The target is a MarR family transcriptional regulator, one of a group of DNA-binding proteins widespread in bacteria.

Target sequence: MNIEQPNYLDVEVLKQFRIVFRSVRKHFQSVEQELGMSGAQLWALSEIDAQPGLTLSVLAKAMSLHQSTTSNLVEKLVSSGLVERKRSSQDARSVRLYPTQYGVDKLSLAPHPVKGLLPDALGRLPAPALARLHESLSALLDTMSQLELDAGESNPLSDH

Its site has two main patches: a helical stretch near the C-terminus that mixes acidic and hydrophobic side chains, and a largely polar junction of loop and helix in the middle of the chain. The starting design, an 87-residue helical minibinder, meets the former with its first two helices and the latter mainly with its third.

Starting binder: NSSSGKSILPERERRHLYVALVFVAEQYGPEFGVDAQILRRYGRPLLEFAENQKIAITAVESATTGDEEAVRDTLKELAKRAAKYAQ

Folding the sequences together gives this model.
Amino acid sequence: MNIEQPNYLDVEVLKQFRIVFRSVRKHFQSVEQELGMSGAQLWALSEIDAQPGLTLSVLAKAMSLHQSTTSNLVEKLVSSGLVERKRSSQDARSVRLYPTQYGVDKLSLAPHPVKGLLPDALGRLPAPALARLHESLSALLDTMSQLELDAGESNPLSDH
Amino acid sequence: NSSSGKSILPERERRHLYVALVFVAEQYGPEFGVDAQILRRYGRPLLEFAENQKIAITAVESATTGDEEAVRDTLKELAKRAAKYAQ
């Protein structure tokens, strides 16, 4: 915080970010300690169990993640014995995801909400409130990226 | 020798991804032995390429979902690519 520009609202917003970040980290740590898997793995496993045979694309959409992130996550689920892949007999390029019995058993021990407090809370926000939050966070990211760009001006520039 | 892939993100989203990547590298890098400064210095040119964008997206999203192993693996890969870019 700049001493020359005191702003109590920016301090309050920083406290809000700290609360949210701590809550998210605590949830992930709890899932890891109790189940030996990441929060992401638990969420993905629950989606696959709810819709056995879904594709990677459907899973990515359900979790609001890019396909590259979802692909890495599925690799871990398969290597951990929680999920199995099956190829379609009609289209070997169409890979479908199924929970294993071990995966189903692990899921039965899961705390709720399975996807974690923050994703669940975001899904419950009234649409106008979520839209305002999205706009404000986008503005913050724009400000941060401009500050990083200005800092880069003291180094050899890449043409943007 | 460089990736020929085109960017999969618009410019504004690439800038947001860069900021998020640097933040993740600063938060997790010391624990994983990854120097965040190489990503700060070379992350922007790296993110001109779709392959590197995909790895960075995975790093950032994995941090938001608590997959710390994925964060480690992706940060190490990007740091390695940044080091090659710097040569």

All structures here are modeled, and every verdict on binding is a prediction drawn from them rather than a measurement. Each candidate makes one or more swaps in the current lead, the best binder so far.

## Candidate 1

The binder takes glutamate in place of Arg15, which rests against target Ser145, and tyrosine in place of Glu68, which forms a salt bridge with target Arg25. Predicted binding is essentially unchanged, and neither swap is kept. In a shifted pose, Tyr68 has no lasting partner, while binder Glu15 and Arg44 both hydrogen-bond to Ser145. Gains and losses may cancel.

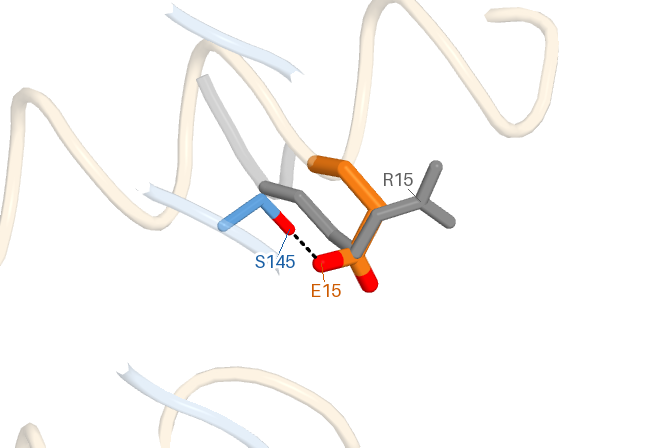
Glutamate in place of Arg15 beside target Ser145, with the old side chain gray, the new one orange and the target blue. Only one of the repeated predictions is pictured each time, with dashes for its possible hydrogen bonds; some don't hold up in repeat predictions, and the text doesn't count them.

## Candidate 2

Threonine goes in place of Arg41, which grazes target Asn155 and Pro156, and glycine in place of Glu61. That third-helix glutamate lies against target Leu65 and hydrogen-bonds to target Thr69 and to both the backbone and side chain of target His66. The predicted effect is negative, and no reliable pose emerges. Glycine cannot supply those bonds and may loosen the helix, though either swap could be responsible.

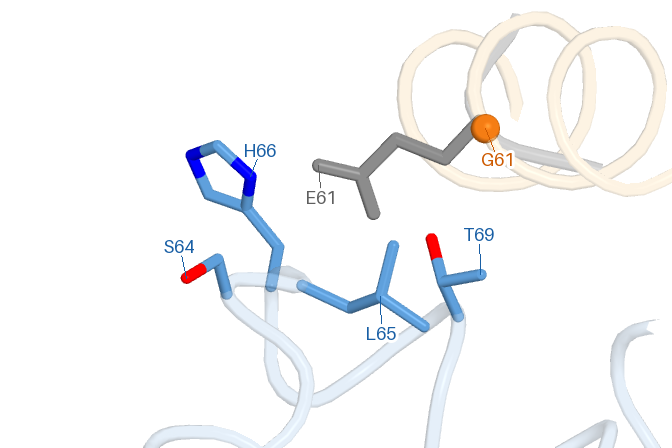
Glycine in place of Glu61, overlaid on the lead's pose, with target Ser64, Leu65, His66 and Thr69.

## Candidate 3

The first helix receives alanine in place of Val19, which nestles against target Met144 and Ser145. This is predicted to diminish binding. The binder's placement becomes uncertain, perhaps because a lone methyl group leaves the hydrophobic contact underfilled.

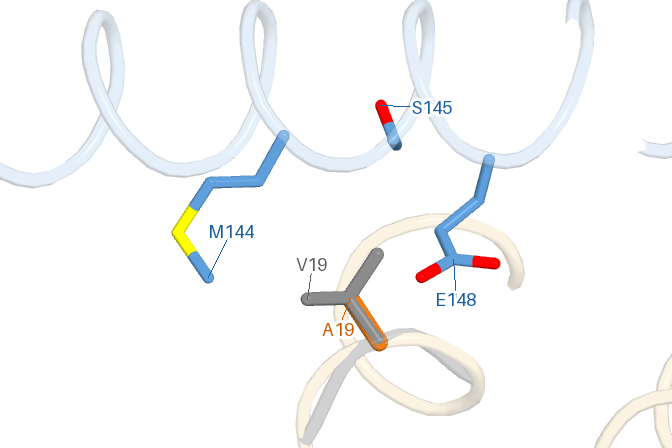
Alanine in place of Val19, overlaid on the lead's pose, with target Met144, Ser145 and Glu148.

## Candidate 4

Here the only swap is lysine in place of Glu61, the hydrogen-bonding partner of target His66 and Thr69. Predicted binding diminishes, with no dependable pose to inspect. A carboxylate accepts hydrogen bonds whereas lysine's ammonium group donates them, so lysine probably cannot satisfy the same partners.

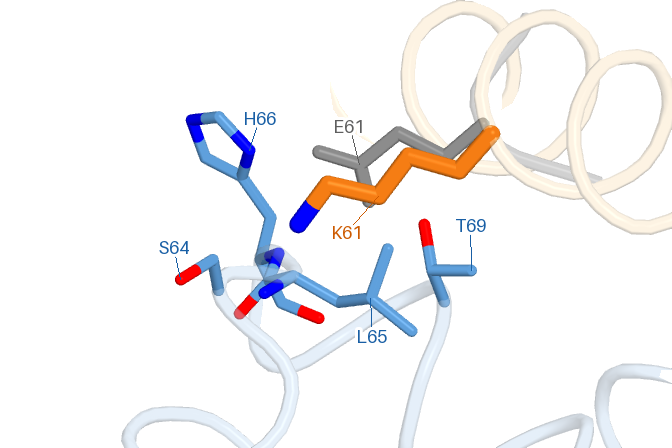
Lysine in place of Glu61, overlaid on the lead's pose, with target Ser64, Leu65, His66 and Thr69.

## Candidate 5

This candidate pairs glutamate in place of Tyr28, which brushes target Arg25, with leucine in place of Glu61, next to target Leu65, His66 and Thr69. Together they are predicted to diminish binding, and the complex is poorly defined. Leucine might preserve some packing but offers no side-chain hydrogen bonds; its share of the loss cannot be separated out.

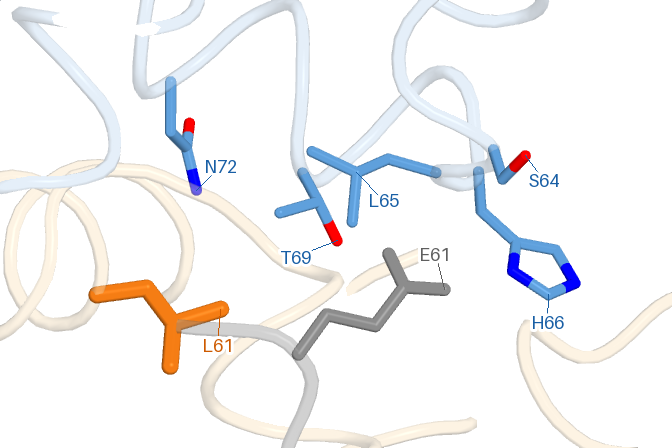
Leucine in place of Glu61, overlaid on the lead's pose, with target Ser64, Leu65, His66, Thr69 and Asn72.

## Candidate 6

Glutamine stands in place of Ile57, a third-helix residue that leans on target His66. The predicted effect is negative, and the new contacts are uncertain. A branched hydrocarbon plausibly supports the histidine ring better than a flexible, polar amide does.

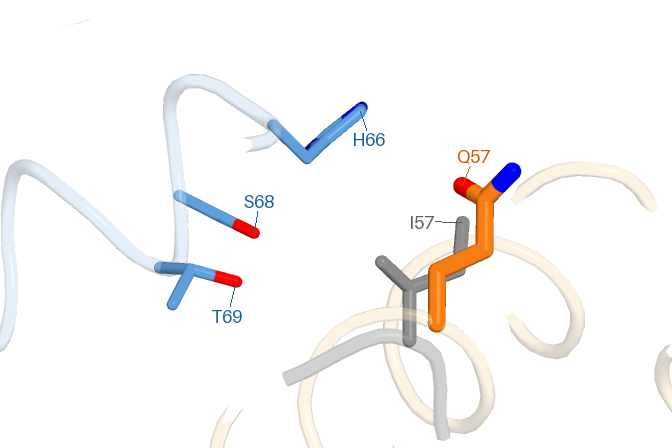
Glutamine in place of Ile57, with target His66, Ser68 and Thr69.

## Candidate 7

The second helix gets leucine in place of Arg41, which only skims target Asn155 and Pro156. The swap is predicted to diminish binding and leaves no trustworthy pose. Such faint original contacts do not explain the loss.

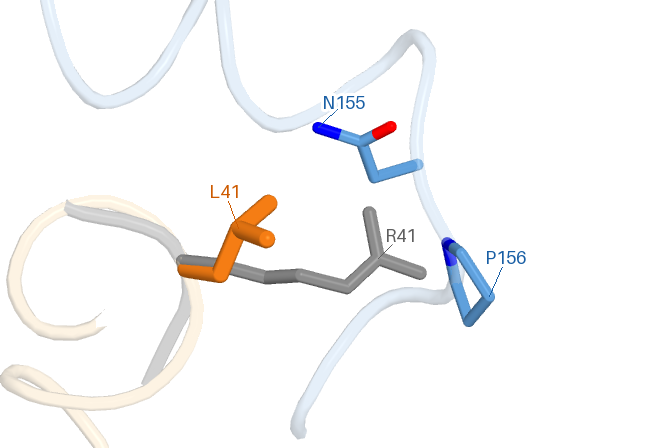
Leucine in place of Arg41, overlaid on the lead's pose, with target Asn155 and Pro156.

## Candidate 8

Two amides enter: asparagine in place of Tyr28, at the fringe of target Arg25, and glutamine in place of Arg44, which lies against target Leu149. The predicted effect is negative, so the starting design remains the current lead. No clear binding arrangement is found. Both replacements are smaller and may give up useful packing, but neither is tested alone.

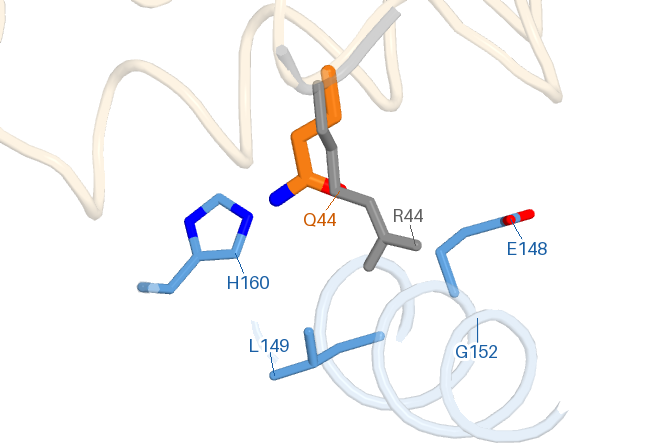
Glutamine in place of Arg44, overlaid on the lead's pose, with target Glu148, Leu149, Gly152 and His160.

## Candidate 9

The third helix takes glutamate in place of Thr58, which hydrogen-bonds to target Ser68 and touches target Thr69, and isoleucine in place of Thr64, which just reaches target Phe28. The pair is predicted to boost binding, and this candidate becomes the current lead.

Neither new side chain makes a firm contact, but the pose shifts. Binder Arg12 and His16 now engage target Ser138, and binder Tyr18 meets target Leu149. Meanwhile, binder Thr65 loses its backbone hydrogen bond to target Ala40, and binder Glu68 its salt bridge. The benefit may come from reseating the first helix, and cannot be assigned to one swap.

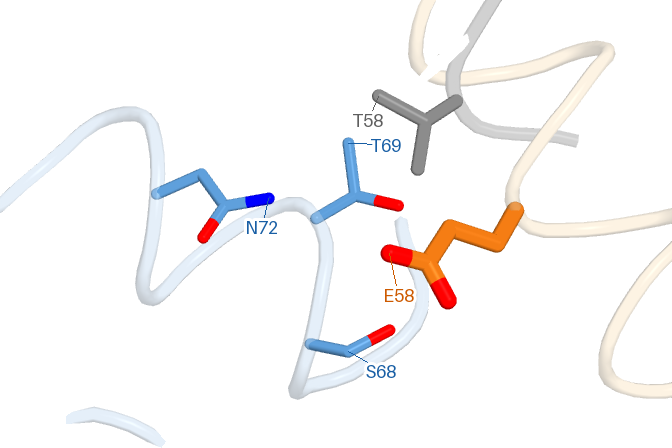
Glutamate in place of Thr58, with target Ser68, Thr69 and Asn72.

## Candidate 10

Lysine goes in place of Ala70, a fourth-helix residue in glancing contact with target Asn72. Predicted binding diminishes sharply, and the binder has no convincing placement. A long, charged side chain may be hard to accommodate here.

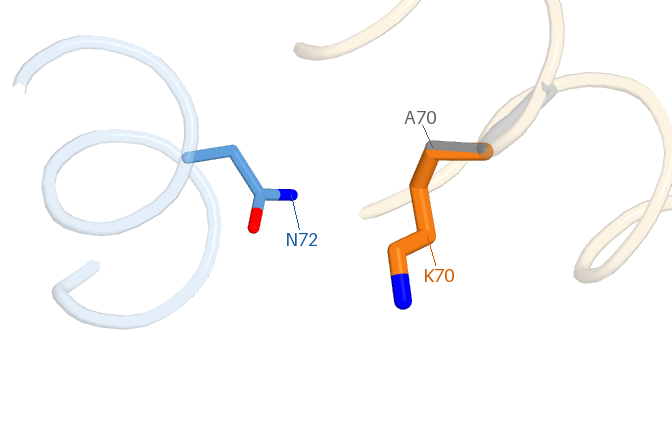
Lysine in place of Ala70, overlaid on the lead's pose, with target Asn72.

## Candidate 11

Tyrosine stands in place of His16, which touches target Leu141 and hydrogen-bonds to target Asp142 and the backbone of target Ser138. With it comes aspartate in place of Glu61, the partner of target His66 and Thr69. The predicted effect is strongly negative, and the pose is unresolved. Aspartate keeps the charge but may fall short of its partners, while tyrosine may be too large for histidine's niche; either could account for the result.

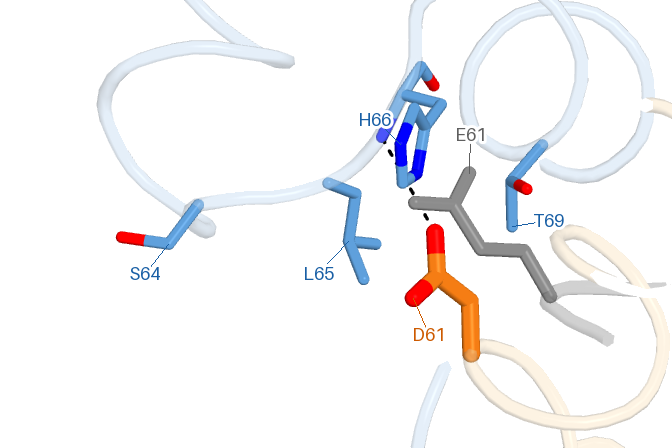
Aspartate in place of Glu61, with target Ser64, Leu65, His66 and Thr69.

## Candidate 12

The swaps are histidine in place of Arg44, which contacts target Leu149, and serine in place of Ala70, at the edge of target Asn72. Their predicted effect is positive, and both join the current lead. His44 keeps the Leu149 contact, and Ser70 hydrogen-bonds to Asn72. Binder Arg15 also reaches Leu149, while binder Tyr18 and Val19 gain contacts with target Glu148. The small hydroxyl, a snugger first helix or both may contribute.

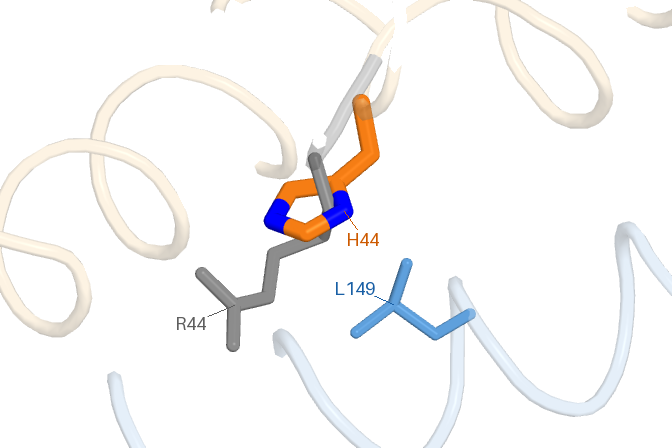
Histidine in place of Arg44, with target Leu149.

## Candidate 13

This candidate has proline in place of Glu58, which lightly touches target Ser68 and Thr69, and arginine in place of Glu61, still bonded to target His66 and Thr69. The combination is predicted to diminish binding greatly. No credible pose results. Proline could distort the third helix, and arginine is unlikely to substitute for a hydrogen-bond acceptor.

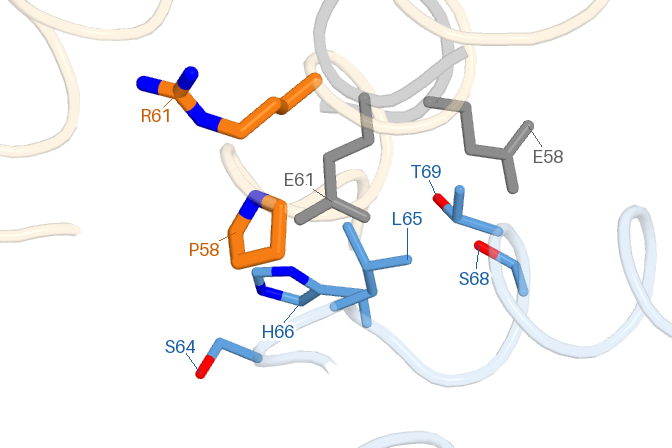
Arginine in place of Glu61 and proline in place of Glu58, overlaid on the lead's pose, with target Ser64, Leu65, His66, Ser68 and Thr69.

## Candidate 14

Aspartate goes in place of Glu51, a third-helix residue with no persistent target contact. The predicted effect is neutral, and the current lead stands. Asp51 is likewise unengaged, which probably explains why shortening this acid matters little.

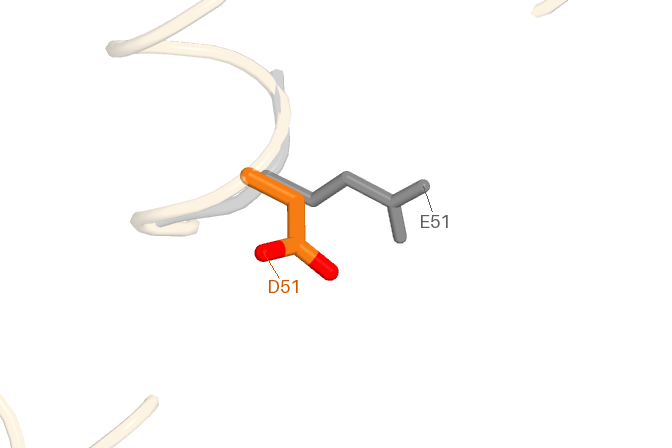
Aspartate in place of Glu51, with no target residue near enough to draw.

## Candidate 15

The first helix takes isoleucine in place of both Arg12 and Val19. The arginine forms salt bridges with target Glu135 and Asp142, and the valine fits among target Met144, Ser145 and Glu148. A large negative effect is predicted.

Ile12 finds no steady partner, and Ile19 retains only Met144. The pose moves, gaining contacts with target Phe21 and Arg25 but breaking the hydrogen bond from binder His16 to Asp142. Lost charge pairing is a likely cause, though extra bulk at binder position 19 may add to it.

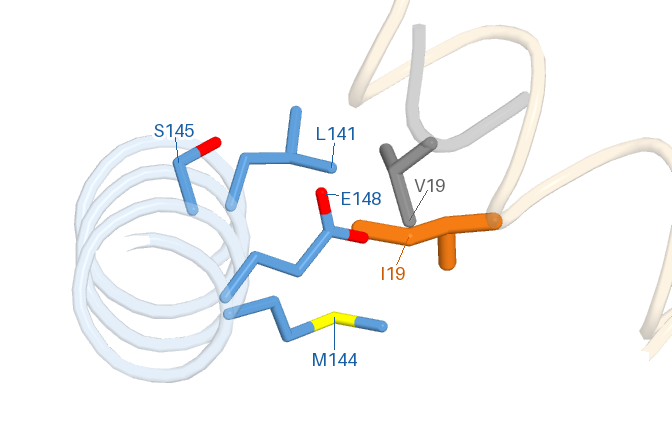
Isoleucine in place of Val19, with target Leu141, Met144, Ser145 and Glu148.

## Candidate 16

A binder loop receives serine in place of Asp35, which makes no sustained contact with the target. The swap is predicted to boost binding and is carried into the current lead. Ser35 has no regular partner either, so contacts do not explain the gain. Shedding a negative charge might ease the approach to an acidic patch.

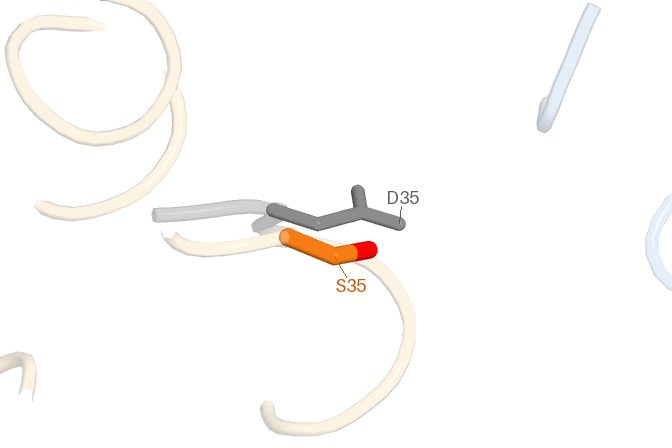
Serine in place of Asp35, with no target residue near enough to draw.

## Candidate 17

Alanine goes in place of Arg41, which now sits against target Gly152. Predicted binding diminishes, and the swap is dropped. Ala41 makes no stable contact, suggesting that it is too short to reach the end of the target's helix.

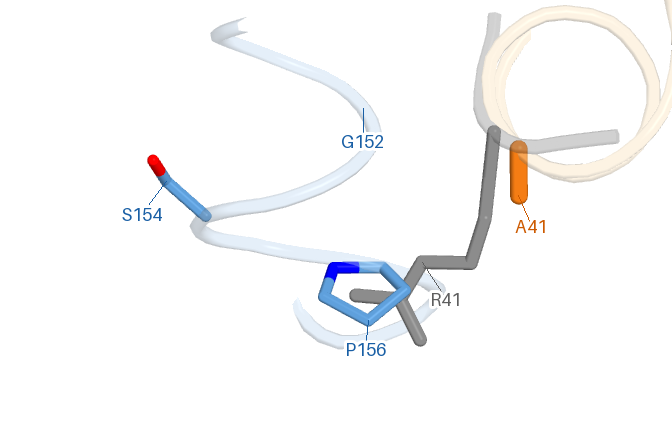
Alanine in place of Arg41, with target Gly152, Ser154 and Pro156.

## What the predictions favor

Candidate 16 is the best design overall, with predicted binding far better than at the start. It carries serine in place of Asp35, histidine in place of Arg44, glutamate in place of Thr58, isoleucine in place of Thr64 and serine in place of Ala70.

Final binder: NSSSGKSILPERERRHLYVALVFVAEQYGPEFGVSAQILRRYGHPLLEFAENQKIAIEAVESAITGDEESVRDTLKELAKRAAKYAQ

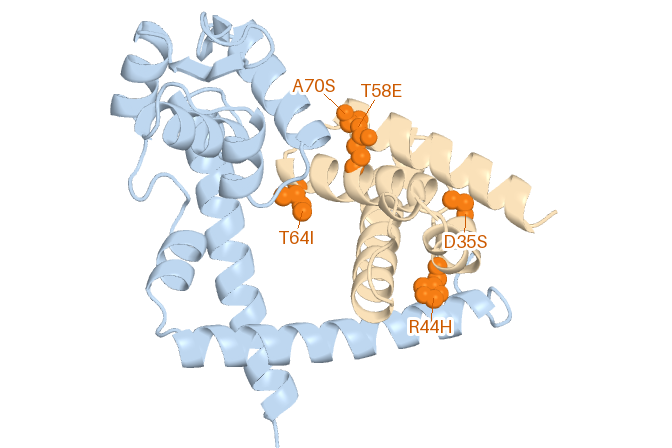
The final complex, with the target pale blue, the binder pale orange and the side chains that differ from the start as orange spheres.

At the target's C-terminal patch, the predictions favor complementary charges around closely fitted packing. Binder Arg12 pairs with target Glu135 and Asp142, binder Arg40 pairs with target Glu148, and binder His16 hydrogen-bonds to target Ser138 and Asp142. The binder's Tyr18, Val19, Phe23 and His44 cover the surface around target Met144 and Leu149. Valine fares better than alanine at binder position 19, and arginine better than leucine or alanine at 41.

At the middle patch, they favor hydrophobic Ile57 on the binder against target His66, and the reach and hydrogen-bond acceptors of binder Glu61 for target His66 and Thr69. Every candidate replacing that glutamate is predicted to bind less well, although only lysine is tried alone. The predicted gains come from swaps around these central contacts, including a small polar residue at binder position 70 as part of a pair. The changes to avoid are lysine at that position, a polar amide at 57, a smaller side chain at 19 and, probably, any loss of the arginine at 12 or the glutamate at 61.